# An RRM Domain and a Helical Minibinder: A Study in Side-Chain Replacement

The target is an RRM domain-containing protein from Amniota.

Target sequence: MASSSGTDVIQVTNVSPSASSEQMRTLFGFLGKIEELRLFPPDDSPLPVSSRVCFVKFHDPDSAVVAQHLTNTVFVDRALIVVPYAEVKQPTRVVVHKTAFES

Starting binder, 91 residues: SRRELLEKFEKVLELLGIPKEDVRELMENVIEKIKDNGYEDPDDVDSEDELWKFFIEVLEENPPKVPSPGYRAFLRILKKVYERRKKKKQQ

Structure prediction before any mutation:
């Protein structure tokens, strides 16, 4: 029985609106080499939000598995929620990687 | 580099809300662990995995006097990273 291949992308929610992409990169980059990271809204957005969402793509899917254990860890002012972000088979190429990462 | 990893470890501790005094003490203990293992400089440590091991040992040996949010979870994560790195090397 072949196990499903692990995703190399995580979705991080409940992120403080005060958190910067640099802070997110520091935290998650410690756990593994990051290929790409996107924080929404971005650092320079004037948009008032109650929380932010961050997507992190690691070079190694094992790093994405480990990073999920940061769920319920307080970062800045609230507990993070870290879940796998399933890579969509790209019949359109738009759904997952365009919303999370630009290439 | 090992020095860059050491600096990231320090920054992560601060980001997780560990008081600066405790972070400074933890970092001093990591440097001492490095020296106790025969290295004069963080960059002399044979591998990042060995430096990672030192981080885990220091955190286990020097728990904060007042637990900060997420400290235990962070230690658990460090152990999981280390264990997975070791498993991959043995394959």
């Amino acid at each position: 029985m072949a196990s499903s291949s692990g995703t190399d992308v995580i979705q991080v929610t409940n992120v403080s609106p005060s958190a910067s992409s640099e802070q997110m990169r520091t935290l998650f980059g410690f756990l593994g080499k990051i290929e790409e990271l996107r924080l929404f809204p971005p650092d320079d957005s004037p948009l008032p939000v109650s929380s932010r969402v961050c997507f992190v793509k690691f070079h190694d899917p094992d790093s994405a598995v480990v990073a999920q254990h940061l769920t319920n860890t307080v970062f800045v002012d609230r507990a993070l929620i870290v879940v796998p972000y399933a890579e969509v088979k790209q019949p359109t190429r738009v759904v997952v990687h365009k919303t999370a990462f630009e290439s | 580099s090992r020095r860059e990893l050491l600096e990231k470890f320090e920054k992560v501790l601060e980001l997780l809300g560990i008081p600066k005094e405790d972070v400074r003490e933890l970092m001093e203990n990591v440097i001492e662990k490095i020296k106790d293992n025969g290295y004069e400089d963080p960059d002399d440590v044979d591998s990042e995995d060995e430096l990672w091991k030192f981080f885990i040992e220091v955190l286990e040996e020097n728990p904060p006097k007042v637990p900060s949010p997420g400290y235990r979870a962070f230690l658990r994560i460090l152990k999981k990273v280390y264990e997975r790195r070791k498993k991959k090397k043995q394959q």

Everything that follows, structures and outcomes alike, is computed by a model that judges the interface, not measured at the bench; whether any of these designs really binds is unknown.

## The far side of helix 2

The starting design is the first incumbent, the design against which each variant is compared. The first variant carries a single substitution, D to E at position 36, in the binder's helix 2. D36 has no steady contact with the target. Compared with the incumbent, the substitution is predicted to preserve affinity for the target. E36 also stays clear of the target, and the only recorded shift is distant: binder R84 no longer rests against target V66. Both side chains are acidic and differ by one carbon, so a near-neutral result is unsurprising. The incumbent stays.

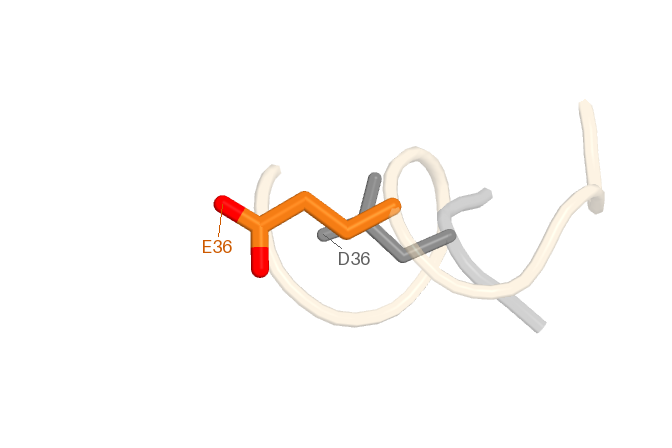
Close-up of D36E, with the old side chain in gray and the new one in orange; no target residue, which would be blue, is close enough to be drawn. Throughout, dashed lines are the polar contacts of just the one model drawn; the text follows the consensus of the predictions, so the two can differ.

## Helices 1 and 4 across the target's helical face

The next variant combines K to H at position 8, L to F at 15, I to W at 77 and R to N at 84. In the incumbent, K8 lightly grazes target G29 and F30, and L15 sits against Q23, T26 and F75. On helix 4, I77 rests on L31, H69 and L70, while R84 forms a salt bridge with D62 and lies along V65 and V66. Together the substitutions yield a binder that is predicted to grip the target far less firmly than the incumbent. The model finds no binding arrangement it trusts, so there are no new contacts to interpret. One possible factor is the loss of charge at 84, since asparagine cannot form a salt bridge with D62, but the four changes cannot be separated. The incumbent stays.

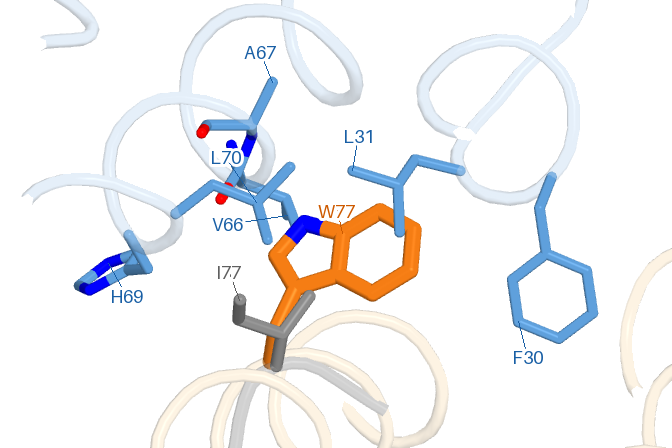
Close-up of I77W, laid onto the earlier design's pose, with target residues F30, L31, V66, A67, H69 and L70.

Another variant pairs K to R at position 35 with three helix 4 substitutions: G to S at 70, A to K at 73 and I to T at 77. K35 and G70 make no steady target contact, A73 only brushes T73, and I77 covers L31, H69 and L70. The binder with these four substitutions is a stronger predicted hit than the incumbent. S70 now sits against target T73 and its side chain hydrogen-bonds to the backbone of V74. K73 lies against N72, T77 keeps the contacts of the isoleucine, and R35 still touches nothing on the target. The new polar contacts at 70 and 73 may contribute, though the group does not show which change matters. All four are carried forward in the new incumbent.

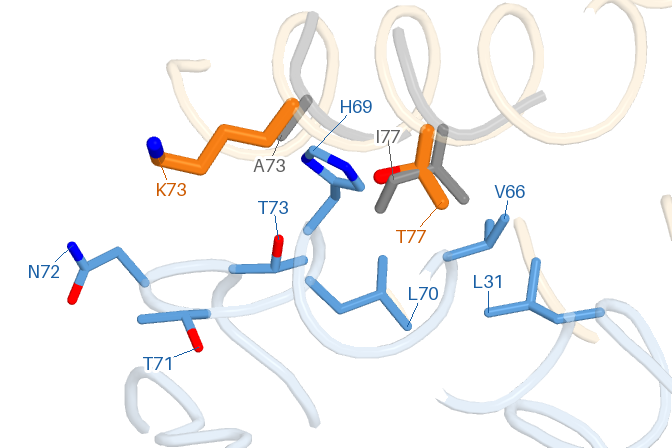
Close-up of I77T and A73K, with target residues L31, V66, H69, L70, T71, N72 and T73.

The following variant takes L to D at position 5, L to R at 16, L to W at 78 and K to Q at 80. L5 and L78 both pack against target F30, L16 lightly touches T73, V74 and F75, and K80 lies on H69. Against the target, this combination makes for a binder predicted to be much worse. No trustworthy pose emerges. A charged aspartate is a poor replacement for a leucine facing aromatic F30, which may be part of the reason, but the other substitutions arrive with it. The incumbent stays.

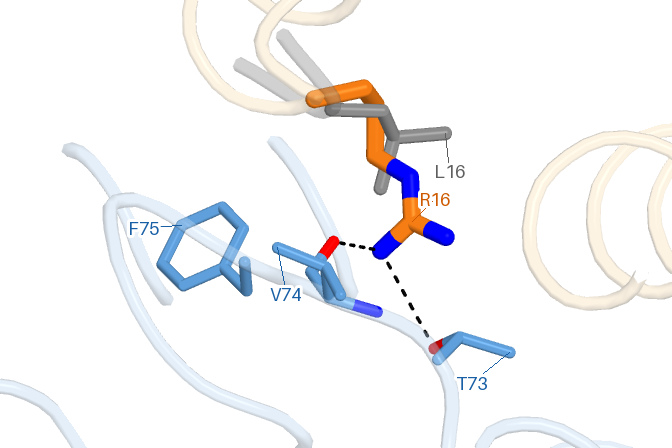
Close-up of L16R, with target residues T73, V74 and F75.

## The L15 contact with Q23, T26 and F75

Here L becomes F at position 15, alone. In helix 1, L15 rests on target Q23, T26 and F75, and its backbone hydrogen-bonds with the backbone of V76. For the L15F variant, predicted affinity for the target falls relative to the incumbent. Yet F15 keeps every one of those contacts, backbone hydrogen bond included. The contact list therefore does not explain the loss; the larger aromatic ring may simply fit this place less comfortably than leucine. The incumbent stays.

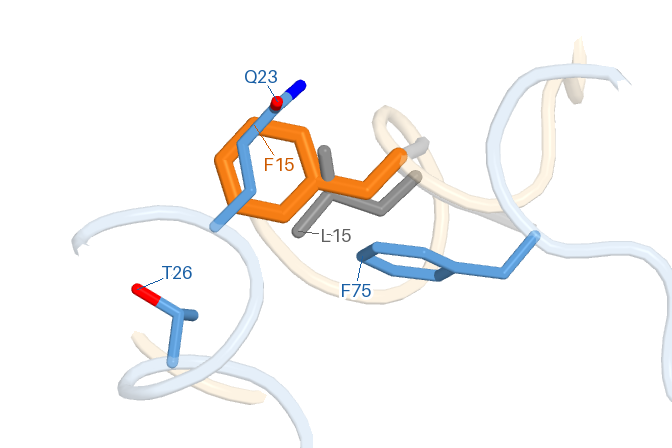
Close-up of L15F, with target residues Q23, T26 and F75.

## Helix 4 along the N72–V74 strand

Position 70 is now changed by itself, S to I. S70 lies against target T73, and its side chain hydrogen-bonds to the backbone of V74. The substitution, compared with the incumbent, is predicted to reduce affinity for the target severely. I70 packs against both T73 and V74, and neighboring K73 gains a hydrogen bond to the backbone of T71. What disappears is the bond from residue 70, which isoleucine's hydrocarbon side chain cannot make; that loss is the likeliest reason. The incumbent stays.

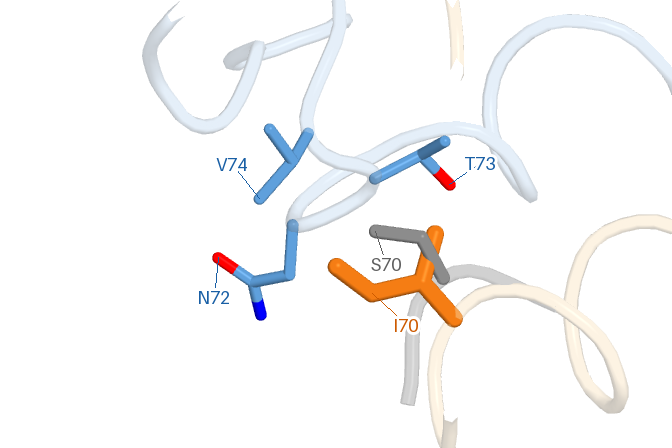
Close-up of S70I, with target residues N72, T73 and V74.

The next variant joins F to V at position 9, S to L at 70, K to L at 73 and K to R at 88. F9 packs on target F30, S70 keeps its contacts with T73 and V74, K73 rests on N72, and K88 forms salt bridges with D60 and D62. The result is a binder predicted to grip the target far less firmly than the incumbent. The model offers no dependable pose. Leucine at 70 cannot supply the serine's hydrogen bond, a plausible contributor, but the effects of the four substitutions remain entangled. The incumbent stays.

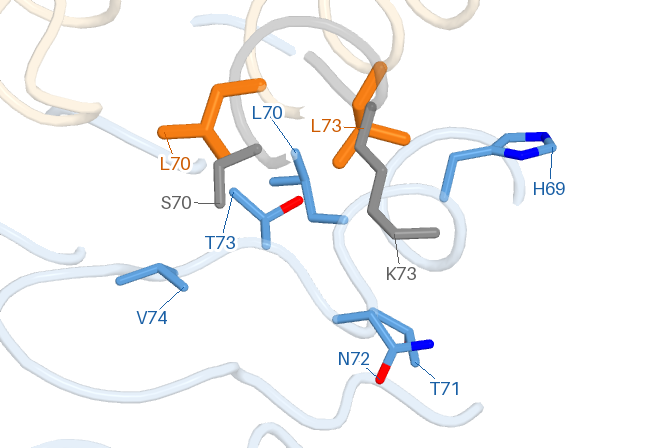
Close-up of K73L and S70L, with target residues H69, L70, T71, N72, T73 and V74.

A further combination sets L to F at position 16, S to T at 70, K to M at 73 and T to V at 77. L16 makes only light contact with target T73, V74 and F75; S70 and K73 hold the places just described; T77 covers L31, H69 and L70. The binder with this set is a much weaker predicted hit than the incumbent. F16 now packs on L27 and F75, and M73 on N72 and T73. T70 touches V74 without the former hydrogen bond, and V77 gives up L31. Elsewhere, L15 gains contact with L27 as V12 loses it. The missing bond at 70 may again matter, though no single change can be blamed. The incumbent stays.

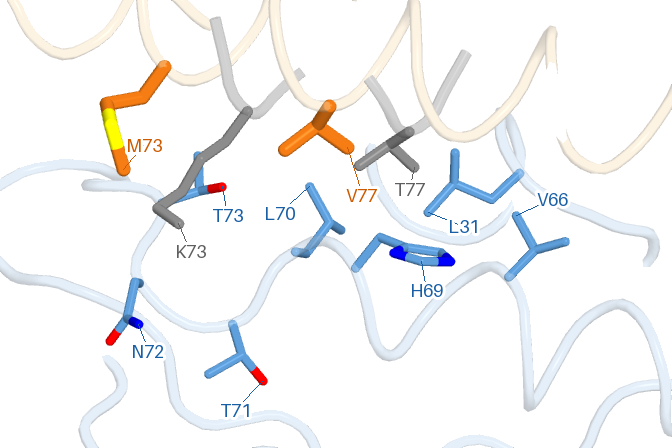
Close-up of T77V and K73M, with target residues L31, V66, H69, L70, T71, N72 and T73.

## Helix 1 from F30 to T26

This variant brings L to F at position 5, F to W at 9, L to V at 15 and K to R at 80. L5 and F9 pack on target F30, L15 serves Q23, T26 and F75, and K80 rests on H69. Against the target, the set makes for a binder predicted to be far worse. W9 still packs on F30 and R80 on H69, but F5 only skims F30, and K8 loses its own contact there. V15 keeps F75 and the backbone hydrogen bond with V76 while giving up Q23 and T26. Valine's shorter side chain may account for that last loss, but not necessarily for the whole decline. The incumbent stays.

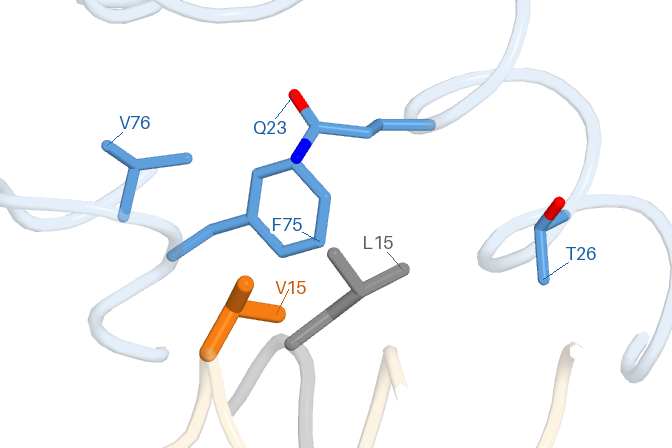
Close-up of L15V, with target residues Q23, T26, F75 and V76.

A single substitution follows, K to E at position 11. K11 packs on target T26. For the K11E variant, predicted affinity for the target rises relative to the incumbent. E11 packs on T26 just as the lysine does, so the listed contact does not explain the gain. The evident difference is the reversal of charge, which may suit the surroundings better. E11 is carried forward, and this design becomes the incumbent.

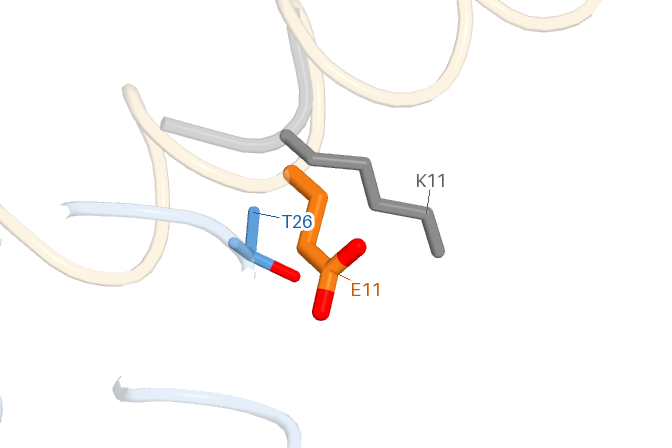
Close-up of K11E, with target residue T26.

The next variant changes F to Y at position 9, L to F at 16, F to N at 74 and L to M at 78. F9 and L78 pack on target F30, F74 on L27, and L16 lightly touches T73, V74 and F75. Compared with the incumbent, the combination is predicted to reduce affinity for the target drastically. No reliable pose remains. Polar asparagine is a poor stand-in for phenylalanine beside L27, which may contribute, but the set does not isolate it. The incumbent stays.

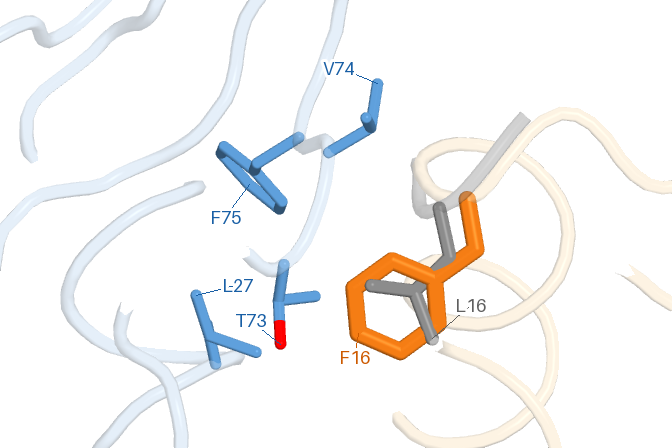
Close-up of L16F, with target residues L27, T73, V74 and F75.

## From the strand to the acidic rim

L to M at position 15, L to I at 16, K to I at 73 and R to V at 84 come together. L15 now rests on target Q23 and F75, with its backbone bond to V76; L16 is a light neighbor of T73, V74 and F75. K73 lies on H69, L70 and N72, and R84 pairs with D62 and packs on V66. These substitutions yield a binder predicted to grip the target less firmly than the incumbent. M15 keeps its partners and adds T26, while I16 packs on T73. I73 retains only N72, V84 just brushes D62 and V66, and E11 loses T26, although K88 gains packing on D62. Valine cannot replace arginine's salt bridge, but how much that costs is not separable here. The incumbent stays.

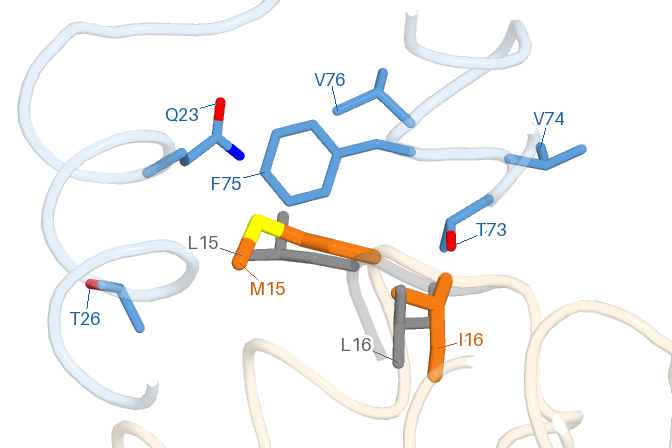
Close-up of L15M and L16I, with target residues Q23, T26, T73, V74, F75 and V76.

## Helix 3 behind the contact surface

At position 56, I becomes V. I56 has no steady target contact. The binder with this substitution is a weaker predicted hit than the incumbent. V56 does not touch the target either, but contacts elsewhere rearrange: L5 gains F30, and V12 and L15 gain T26, while E11 loses T26, S70 loses T73, and L15 loses its backbone hydrogen bond with V76. The smaller valine may support the binder's own packing less well, an inference the target contacts cannot confirm. The incumbent stays.

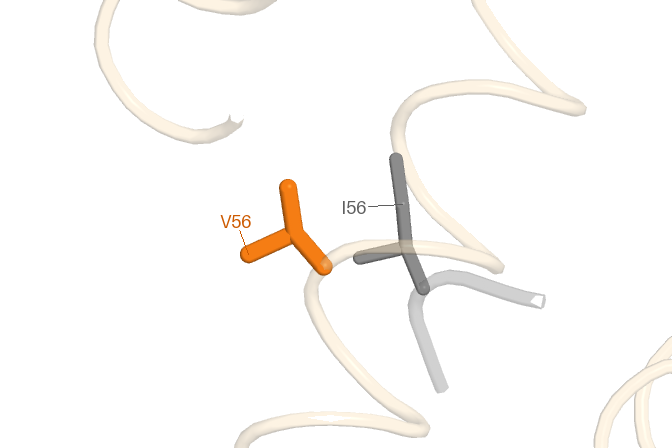
Close-up of I56V, with no target residue close enough to be drawn.

## Helix 4 and its neighbors at the rim

This variant combines L to I at position 16, K to N at 73, K to T at 80 and R to H at 84. L16 touches its strand neighbors lightly, K73 covers target H69, L70 and N72, K80 lies on H69, and R84 holds D62 and V66. Against the target, the set makes for a binder predicted to be essentially unchanged. I16 packs on T73, N73 hydrogen-bonds to T73, and T80 moves to V66. H84 only grazes V66, and the salt bridge is gone. The new polar contact at 73 may help offset that loss. With no predicted gain, the incumbent stays.

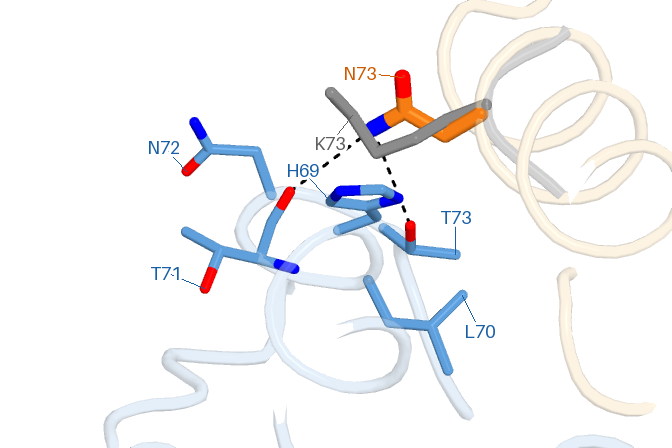
Close-up of K73N, with target residues H69, L70, T71, N72 and T73.

L to I at position 16 returns with N to L at 29, L to A at 78 and K to I at 80. N29 touches nothing on the target, L78 packs on F30, and K80 on H69. For this variant, predicted affinity for the target falls relative to the incumbent. I16 packs on T73, I80 reaches both V66 and H69, and L29 remains without contact. A78 makes no steady contact, K73 loses L70, and F74 loses L27. Alanine is probably too small to replace leucine against F30, though its share of the loss is unproven. The incumbent stays.

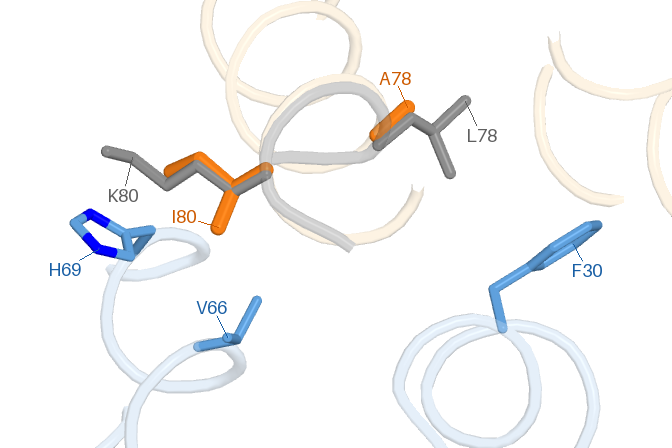
Close-up of K80I and L78A, with target residues F30, V66 and H69.

Another set comprises E to Y at position 11, L to I at 15, F to L at 74 and K to R at 80. E11 packs on target T26, L15 on Q23 and F75, F74 on L27, and K80 on H69. Compared with the incumbent, it is predicted to reduce affinity for the target greatly. Y11 touches Q23 and T26, I15 keeps its packing and backbone bond, and R80 stays on H69. L74, however, has no steady contact; K73 loses L70 and R84 its salt bridge, while T77 gains L31. Leucine lacks the breadth of phenylalanine's ring, which may explain the lost contact at L27, but not the whole result. The incumbent stays.

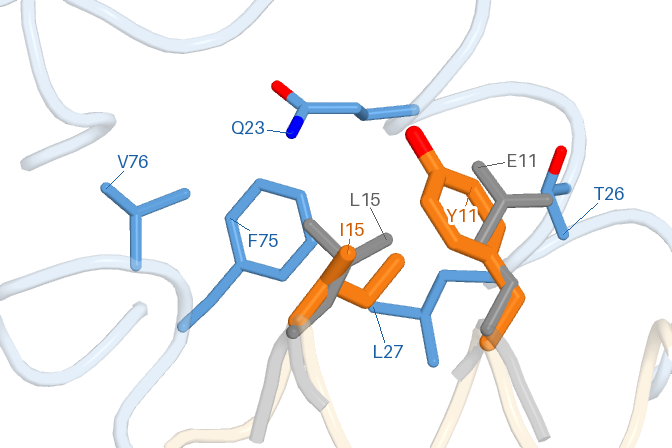
Close-up of L15I and E11Y, with target residues Q23, T26, L27, F75 and V76.

## The completed interface

The best design overall is the K11E variant, which also carries K35R, G70S, A73K and I77T. Its predicted affinity is far above that of the starting design, and its modelled pose is confident.

Final binder: SRRELLEKFEEVLELLGIPKEDVRELMENVIEKIRDNGYEDPDDVDSEDELWKFFIEVLEENPPKVPSPSYRKFLRTLKKVYERRKKKKQQ

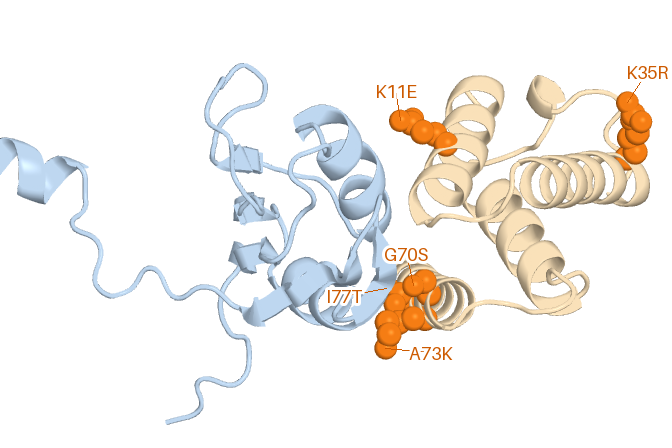
The whole final complex, with the target in pale blue, the binder in pale orange and the side chains that differ from the start as orange spheres.

## What this target wants from a binder

The predictions favor a broad nonpolar surface around target F30, supplied by F9, V12, W52 and L78, with K8 alongside and F74 against L27. Replacements at 9, 74 and 78 appear only in losing combinations, so caution there is sensible but the individual costs are unknown. At 15, leucine is the safest choice: phenylalanine alone is unfavorable, and the valine, isoleucine and methionine sets also lose.

Beside the strand, position 70 wants a small side chain that hydrogen-bonds to V74's backbone; isoleucine is strongly disfavored there. At 73, lysine works well and asparagine is tolerated in one combination, while the sets with leucine, methionine or isoleucine decline. Threonine at 77 belongs to the favored design, though its own contribution is not isolated. Glutamate at 11 is favored over lysine for reasons the contacts leave open.

At the acidic rim, basic R84 and K88 suit D62 and D60, yet the 84 salt bridge does not look indispensable, since one variant without it holds level. Finally, residues that never touch the target deserve individual judgment: D36 tolerates glutamate, whereas trimming I56 to valine is predicted to weaken binding.